The target was an SCP2 sterol-binding domain-containing protein from Pseudomonadota.

Target sequence: MSPRELLHQLPSVFNKVAAGPLRCTIQFIASESAYVTVADGTCTVCDGTAPDADLVVTLSDKYLVELLKGKLNPAIGLMLRKLKAEGNLDLGMSLTSLFDFSKL

Starting minibinder sequence: SPALKRLIKKLIQMIKDFIRYVKNFIKDLIKELKESGLSDEKKLEIIKEGIEDLIKMAKRVIRKMKEAVEDYLASQ

A model of the two together, with the target as the first chain:
Amino acid sequence: MSPRELLHQLPSVFNKVAAGPLRCTIQFIASESAYVTVADGTCTVCDGTAPDADLVVTLSDKYLVELLKGKLNPAIGLMLRKLKAEGNLDLGMSLTSLFDFSKL
Amino acid sequence: SPALKRLIKKLIQMIKDFIRYVKNFIKDLIKELKESGLSDEKKLEIIKEGIEDLIKMAKRVIRKMKEAVEDYLASQ
């Protein structure tokens, strides 16, 4: 229900086949921050700030909920300034491949 | 050869992924503009920006396809 609780559900909708050998950390900054680590075909979520995020996504709680529920396209969110992204933007474009947001 | 078949499958998958990306991008952009309440002039400005973003993504995909071919050639 909350953005933080939704973020912690990401492992349940993770597509390990699409991830393949990918290793990355994606930081989400909202009212409560958490980061998602993809490595070795697994996905984990930790609260707080990652030491070495490859991509940092900043957005309101509202837009984070919309993103996680598949109601906000990340590329369009960036274009319309509903979110800010710094770092490896190719990872941002891969989000919908890595996670099935329709199941959240 | 098996290696060449793997390359061709990779290139085909990259094209399929890009086509799906474009379809979803256009669908979602139309939805956002329909729900926006913006003027026609502002909507056209956003559509132009979206097209430029699609062009940038196409260039990125083409670069990755070229890199895949170069990696294959280096391994032969």

All structures and changes in binding described here were predicted by computation, not measured.

The first candidate combined Ile46→Met and Arg60→Gln in the binder's second helix, where Ile46 had rested against target Leu80 and Arg60 had formed a salt bridge with target Asp90. It ranked far worse than the starting design and could not be placed reliably on the target. The lost charge or the reshaped hydrophobic contact may have been responsible.

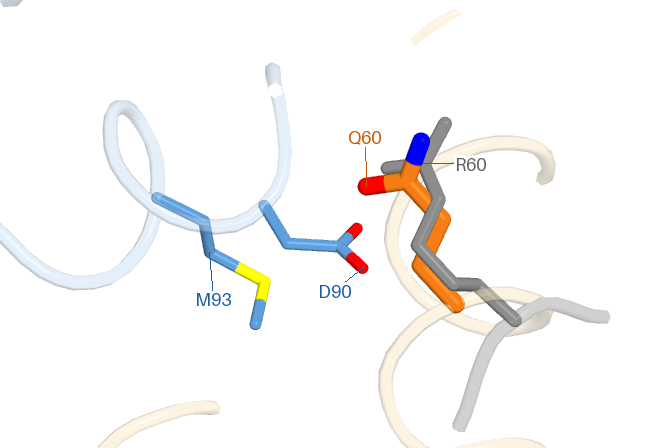
Arg60→Gln near target Asp90 and Met93, with the old side chain gray, the new one orange and target residues blue. Dashes in these pictures mark polar contacts in a single prediction; the text follows the consensus of the predictions, so the two can differ.

Leu29→Phe and Met57→Tyr replaced a first-helix leucine that grazed target Ile76 and Met79 and a second-helix methionine that lay against target Met93. Predicted affinity fell. No dependable binding geometry emerged, perhaps because one or both rings were too bulky.

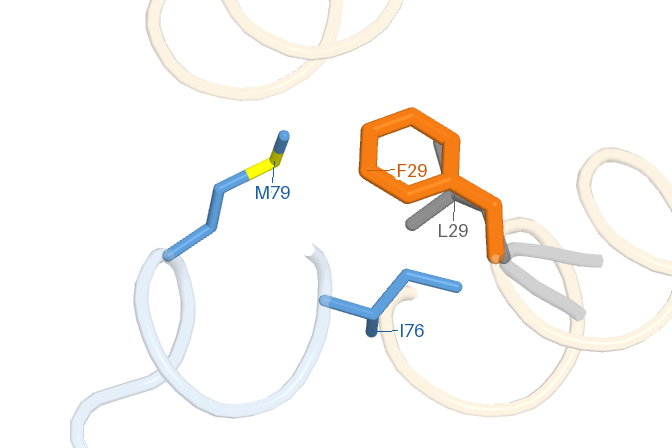
Leu29→Phe beside target Ile76 and Met79.

Next, Asp28→Ser shortened a first-helix residue that touched and hydrogen-bonded to target Asn73, while Ile46→Met again altered the contact with target Leu80. The pair was computed to be unfavorable. The binder's placement was uncertain, and neither substitution could be singled out.

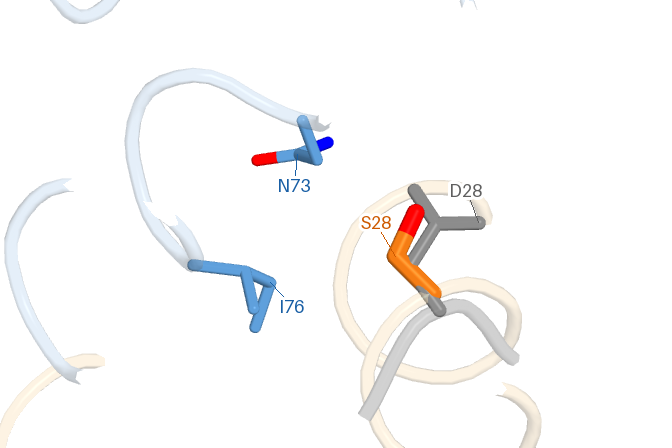
Asp28→Ser near target Asn73 and Ile76.

In the second helix, Gly50→Val added a side chain where glycine had skimmed target Met79, and Lys64→Ile replaced a salt-bridge partner of target Asp90. Predicted affinity fell sharply, leaving no trustworthy arrangement of the complex. Crowding of Met79 by the branched valine was one possible cause.

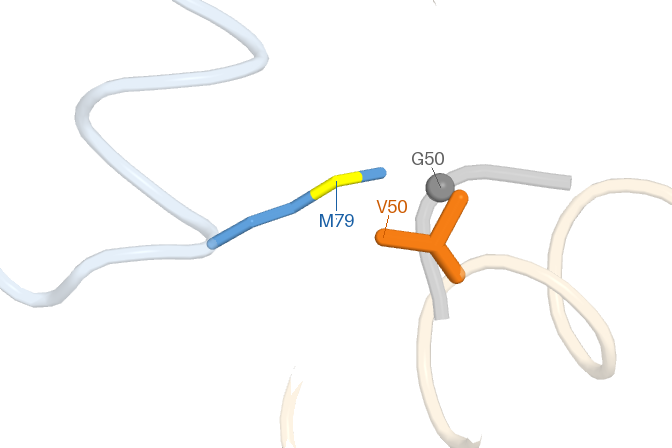
Gly50→Val beside target Met79.

Glu41→Ala changed a second-helix residue with no persistent target contact. The ranking was essentially unchanged, and the starting design was retained. Alanine made no steady contact either, but the salt bridge from binder Lys64 to target Asp90 disappeared, suggesting that it contributed little.

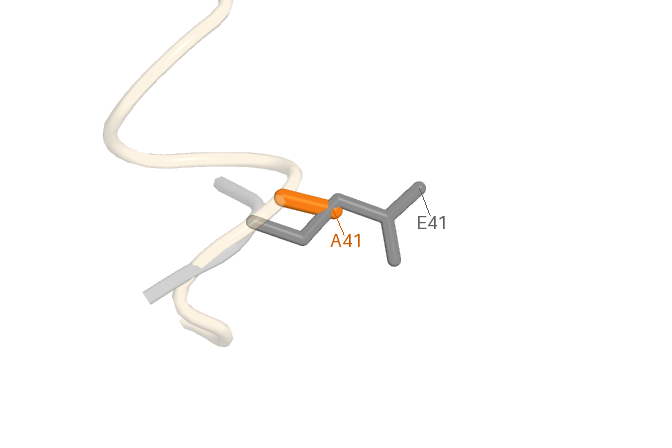
Glu41→Ala, with no target residue close enough to be drawn.

Phe25→His altered a first-helix ring that sat against target Ala75, Ile76 and Met79. This candidate ranked far worse. Its contacts could not be assigned with confidence, but a smaller, more polar ring probably suited that hydrophobic patch poorly.

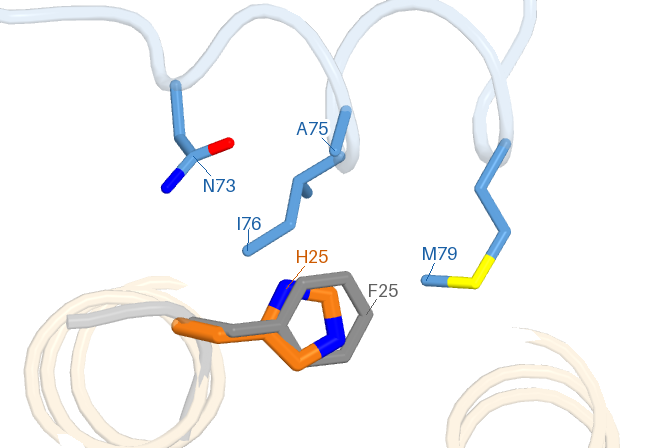
Phe25→His laid onto the earlier design's pose, with target Asn73, Ala75, Ile76 and Met79.

Asp53→His replaced a second-helix carboxylate that only brushed target Met79. Predicted affinity rose greatly, making this the best design so far. His53 nestled against target Ala75, Met79 and Met93, where a largely neutral ring probably covered nonpolar surface better than a short, charged group. Elsewhere, binder Tyr21 and Arg60 gained hydrogen bonds to target Asn73 and Ser94, respectively. Binder Phe25 traded target Ala75 for Asn73, and binder Asp28 lost its hold on Asn73.

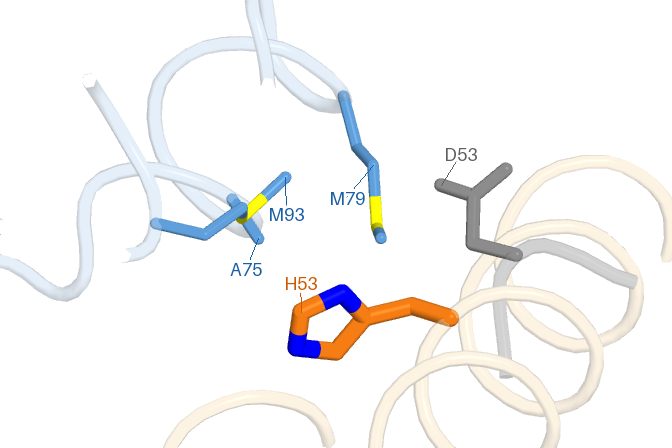
Asp53→His among target Ala75, Met79 and Met93.

His53→Tyr then changed the ring touching target Ala75, Met79 and Met93, alongside Ser75→Lys at a noncontacting position near the binder's C-terminus. The modelled interface deteriorated. Tyrosine kept the same partners and lysine found none, so the contacts did not explain the decline.

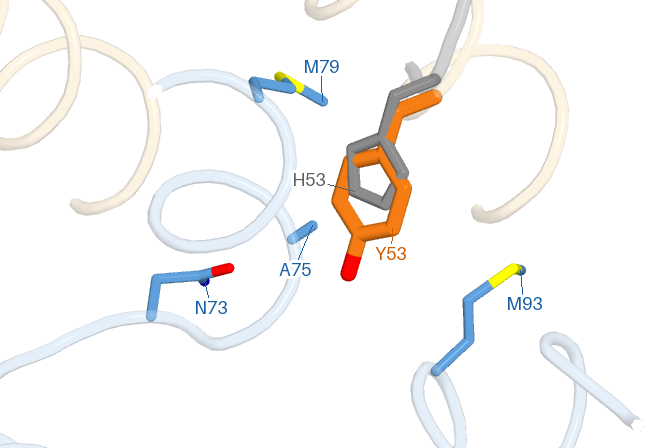
His53→Tyr with target Asn73, Ala75, Met79 and Met93.

Another candidate paired Glu32→His with Arg60→Lys. Glu32, in the binder's first helix, had leaned on target Ile76 and Leu80 and formed a salt bridge with Lys82, while binder Arg60 had hydrogen-bonded to target Ser94. The combination ranked worse. His32 touched target Leu72, Ile76, Leu80 and Lys82, and Lys60 formed a salt bridge with target Asp90. In this setting, the new contacts may not have repaid the lost polar interactions.

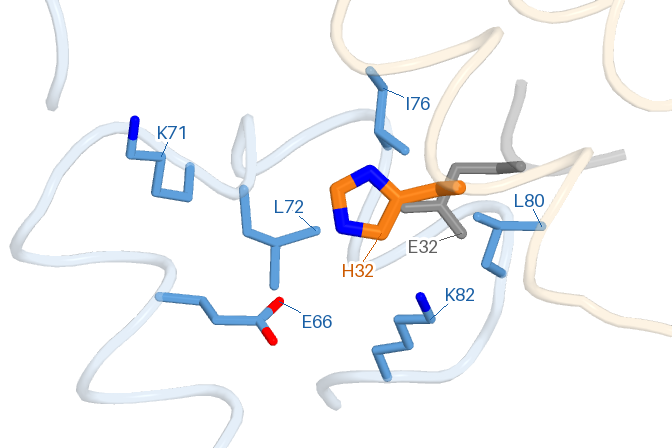
Glu32→His with target Glu66, Lys71, Leu72, Ile76, Leu80 and Lys82.

Phe25→Val replaced the ring lying against target Asn73, Ile76 and Met79, and Glu32→Leu replaced the glutamate engaging target Ile76, Leu80 and Lys82. Together they were computed to be strongly unfavorable. Both new side chains made only glancing contact, probably leaving the hydrophobic patch poorly covered. The binder shifted, and among other rearrangements its Glu49 and His53 lost their packing against target Met79 and Met93, respectively.

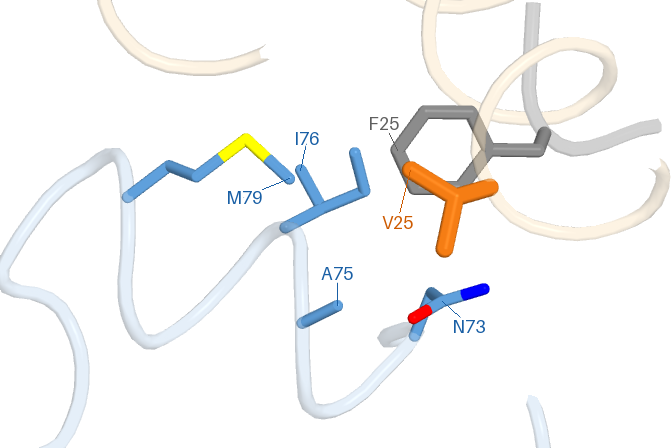
Phe25→Val facing target Asn73, Ala75, Ile76 and Met79.

Phe25→Tyr added only a hydroxyl to the same ring beside target Asn73, Ile76 and Met79. Predicted affinity fell steeply. Tyrosine contacted target Ala75 and Ile76, but neither it nor binder His53 packed against Met79, and nearby hydrogen bonds rearranged. The site appeared intolerant of the added polarity or length.

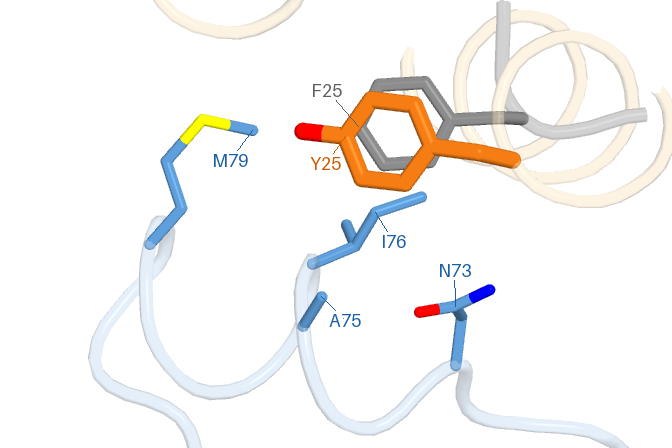
Phe25→Tyr beside target Asn73, Ala75, Ile76 and Met79.

Asp28→Gln and Glu49→Met changed an aspartate that now only grazed target Ile76 and a second-helix glutamate resting on target Met79. The modelled interface improved, and both substitutions joined His53 in the best design so far. Gln28 hydrogen-bonded to the target backbone at Gly70 and Asn73, Met49 kept the Met79 contact, and binder Met57 settled against target Met93. Glutamine's longer reach toward the loop, methionine's better match to a nonpolar neighbor, or both could have helped.

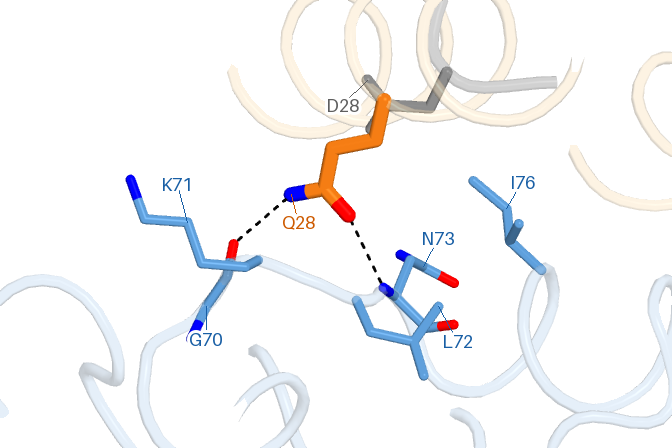
Asp28→Gln with target Gly70, Lys71, Leu72, Asn73 and Ile76.

Arg60→Lys was next combined with Glu67→Gln in the second helix. The arginine had hydrogen-bonded to target Ser94 and the backbone of Asp90, whereas the glutamate had no regular partner. Predicted affinity held about level, and neither substitution was kept. Lys60 formed a salt bridge with target Asp90, Gln67 stayed unengaged, and binder Met57 lost its packing on target Met93, apparently an even exchange overall.

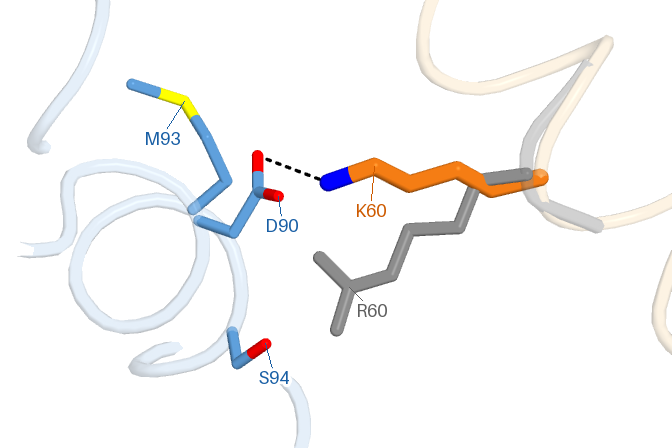
Arg60→Lys near target Asp90, Met93 and Ser94.

Glu32→His returned, accompanied by Glu52→Asp at a noncontacting second-helix position. Binder Glu32 had still engaged target Ile76, Leu80 and Lys82, but also lay near the like charge of target Glu66. This candidate ranked better and became the best design so far. His32 hydrogen-bonded to target Lys82 and the Lys71 backbone while resting against Leu72, Ile76 and Leu80. Binder Gln28 gained contact with target Lys71, and Asp52 remained unengaged. Relief of repulsion and added hydrogen bonds plausibly helped. Since His32 had earlier appeared in a candidate that ranked worse, its value may have depended on Gln28 or on the accompanying substitution.

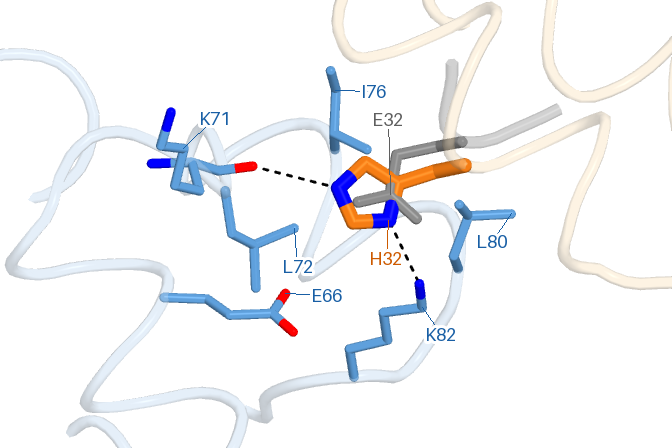
Glu32→His among target Glu66, Lys71, Leu72, Ile76, Leu80 and Lys82.

Tyr21→Ser shortened a first-helix residue that hydrogen-bonded to target Asn73. The substitution was computed to be unfavorable. Serine made no lasting contact, presumably because its hydroxyl could not reach as far, and binder Met57 no longer packed against target Met93.

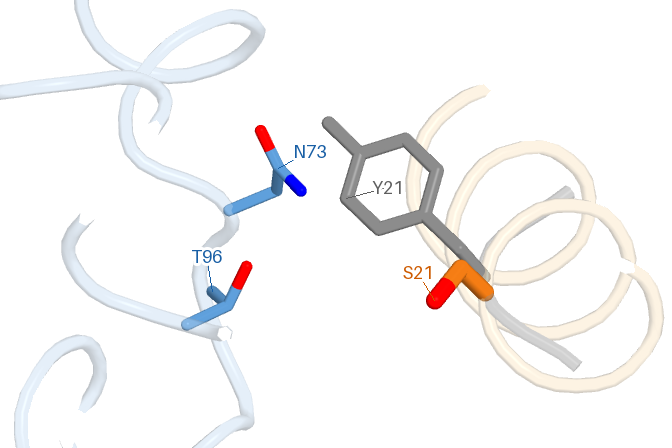
Tyr21→Ser with target Asn73 and Thr96.

Phe25→Thr put a small polar residue in place of the ring contacting target Asn73 and Ile76. The modelled interface deteriorated severely, and the binder had no well-defined position. Like the other replacements here, this suggested a need for a large, wholly nonpolar side chain.

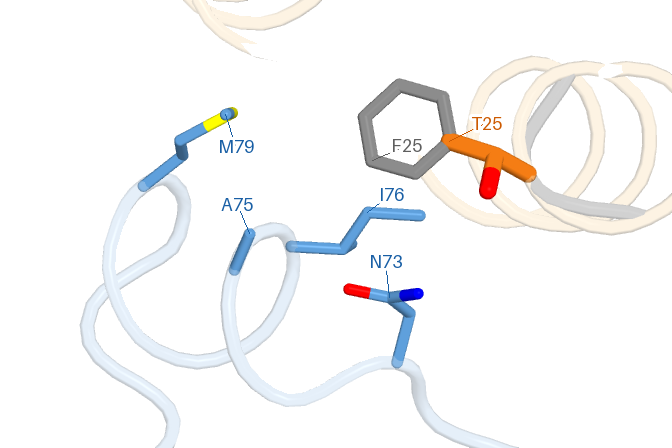
Phe25→Thr laid onto the earlier design's pose, with target Asn73, Ala75, Ile76 and Met79.

Lys31→Glu reversed a first-helix charge with no steady target partner, while Arg60→Lys replaced an arginine that now only skimmed target Asp90, Met93 and Ser94. The ranking hardly moved, and the pair was not carried forward. Glu31 found no partner and Lys60 again paired with target Asp90, a salt bridge that seemed to add little.

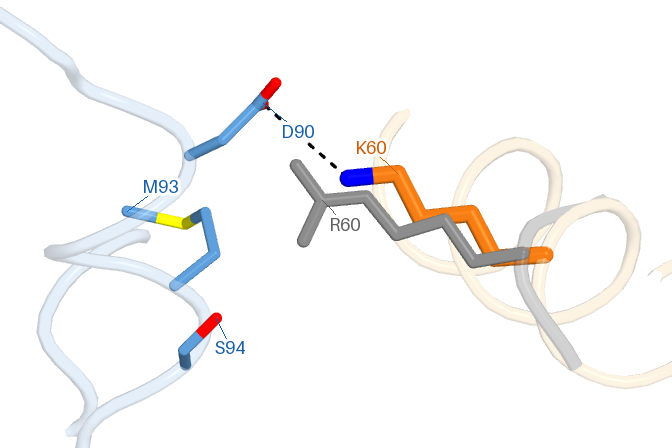
Arg60→Lys beside target Asp90, Met93 and Ser94.

Gln28→Phe and Leu29→Lys changed adjacent binder residues. The glutamine had hydrogen-bonded to the target backbone at Gly70 and Asn73 and touched Lys71 and Leu72, while the leucine had lain against target Ile76. Predicted affinity fell markedly, and no reliable complex was obtained. Phenylalanine's side chain cannot make those hydrogen bonds, and lysine brought charge to a nonpolar contact, so either could have been responsible.

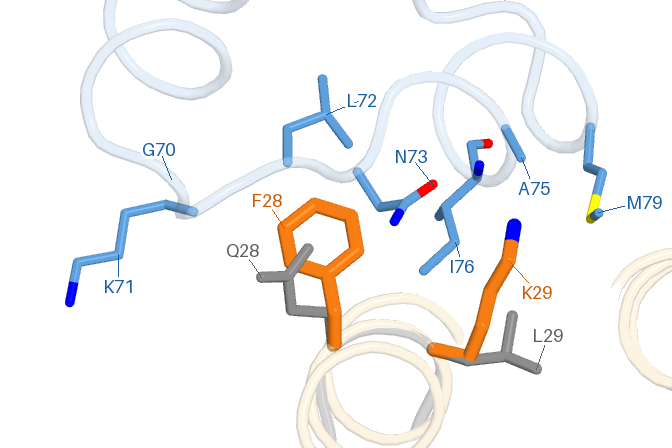
Gln28→Phe and Leu29→Lys laid onto the earlier design's pose, near target Gly70 through Asn73, Ala75, Ile76 and Met79.

The best design overall carried Asp28→Gln, Glu32→His, Glu49→Met, Glu52→Asp and Asp53→His. It ranked far better than the starting design, and its interface was predicted with confidence.

Final sequence: SPALKRLIKKLIQMIKDFIRYVKNFIKQLIKHLKESGLSDEKKLEIIKMGIDHLIKMAKRVIRKMKEAVEDYLASQ

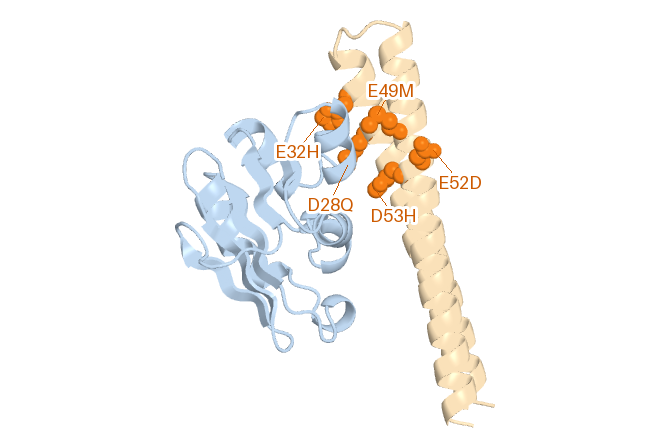
The final complex, with the target pale blue, the binder pale orange and side chains that differ from the start as orange spheres.

The predictions favored a binder that covered the target's hydrophobic helical surface at Ala75, Ile76, Met79, Leu80 and Met93 while hydrogen-bonding to its Gly70–Asn73 loop. Single substitutions gave the clearest support to three binder positions: a nonpolar phenylalanine ring at 25, a histidine ring in place of a carboxylate at 53, and a tyrosine at 21 long enough to reach target Asn73. Binder Leu29, Ile46, Met49 and Met57 supplied further hydrophobic contact, and Gln28 and His32 combined packing with hydrogen bonds to the loop backbone, although these positions were only ever changed in pairs.

The predictions disfavored smaller or more polar residues at binder position 25 and a short side chain at 21. Less certainly, they argued against aromatic bulk at 28, 29 or 57, a larger ring at 53, methionine at 46, valine at 50 and charge at 29. Salt bridges to target Asp90 brought no evident gain in predicted affinity.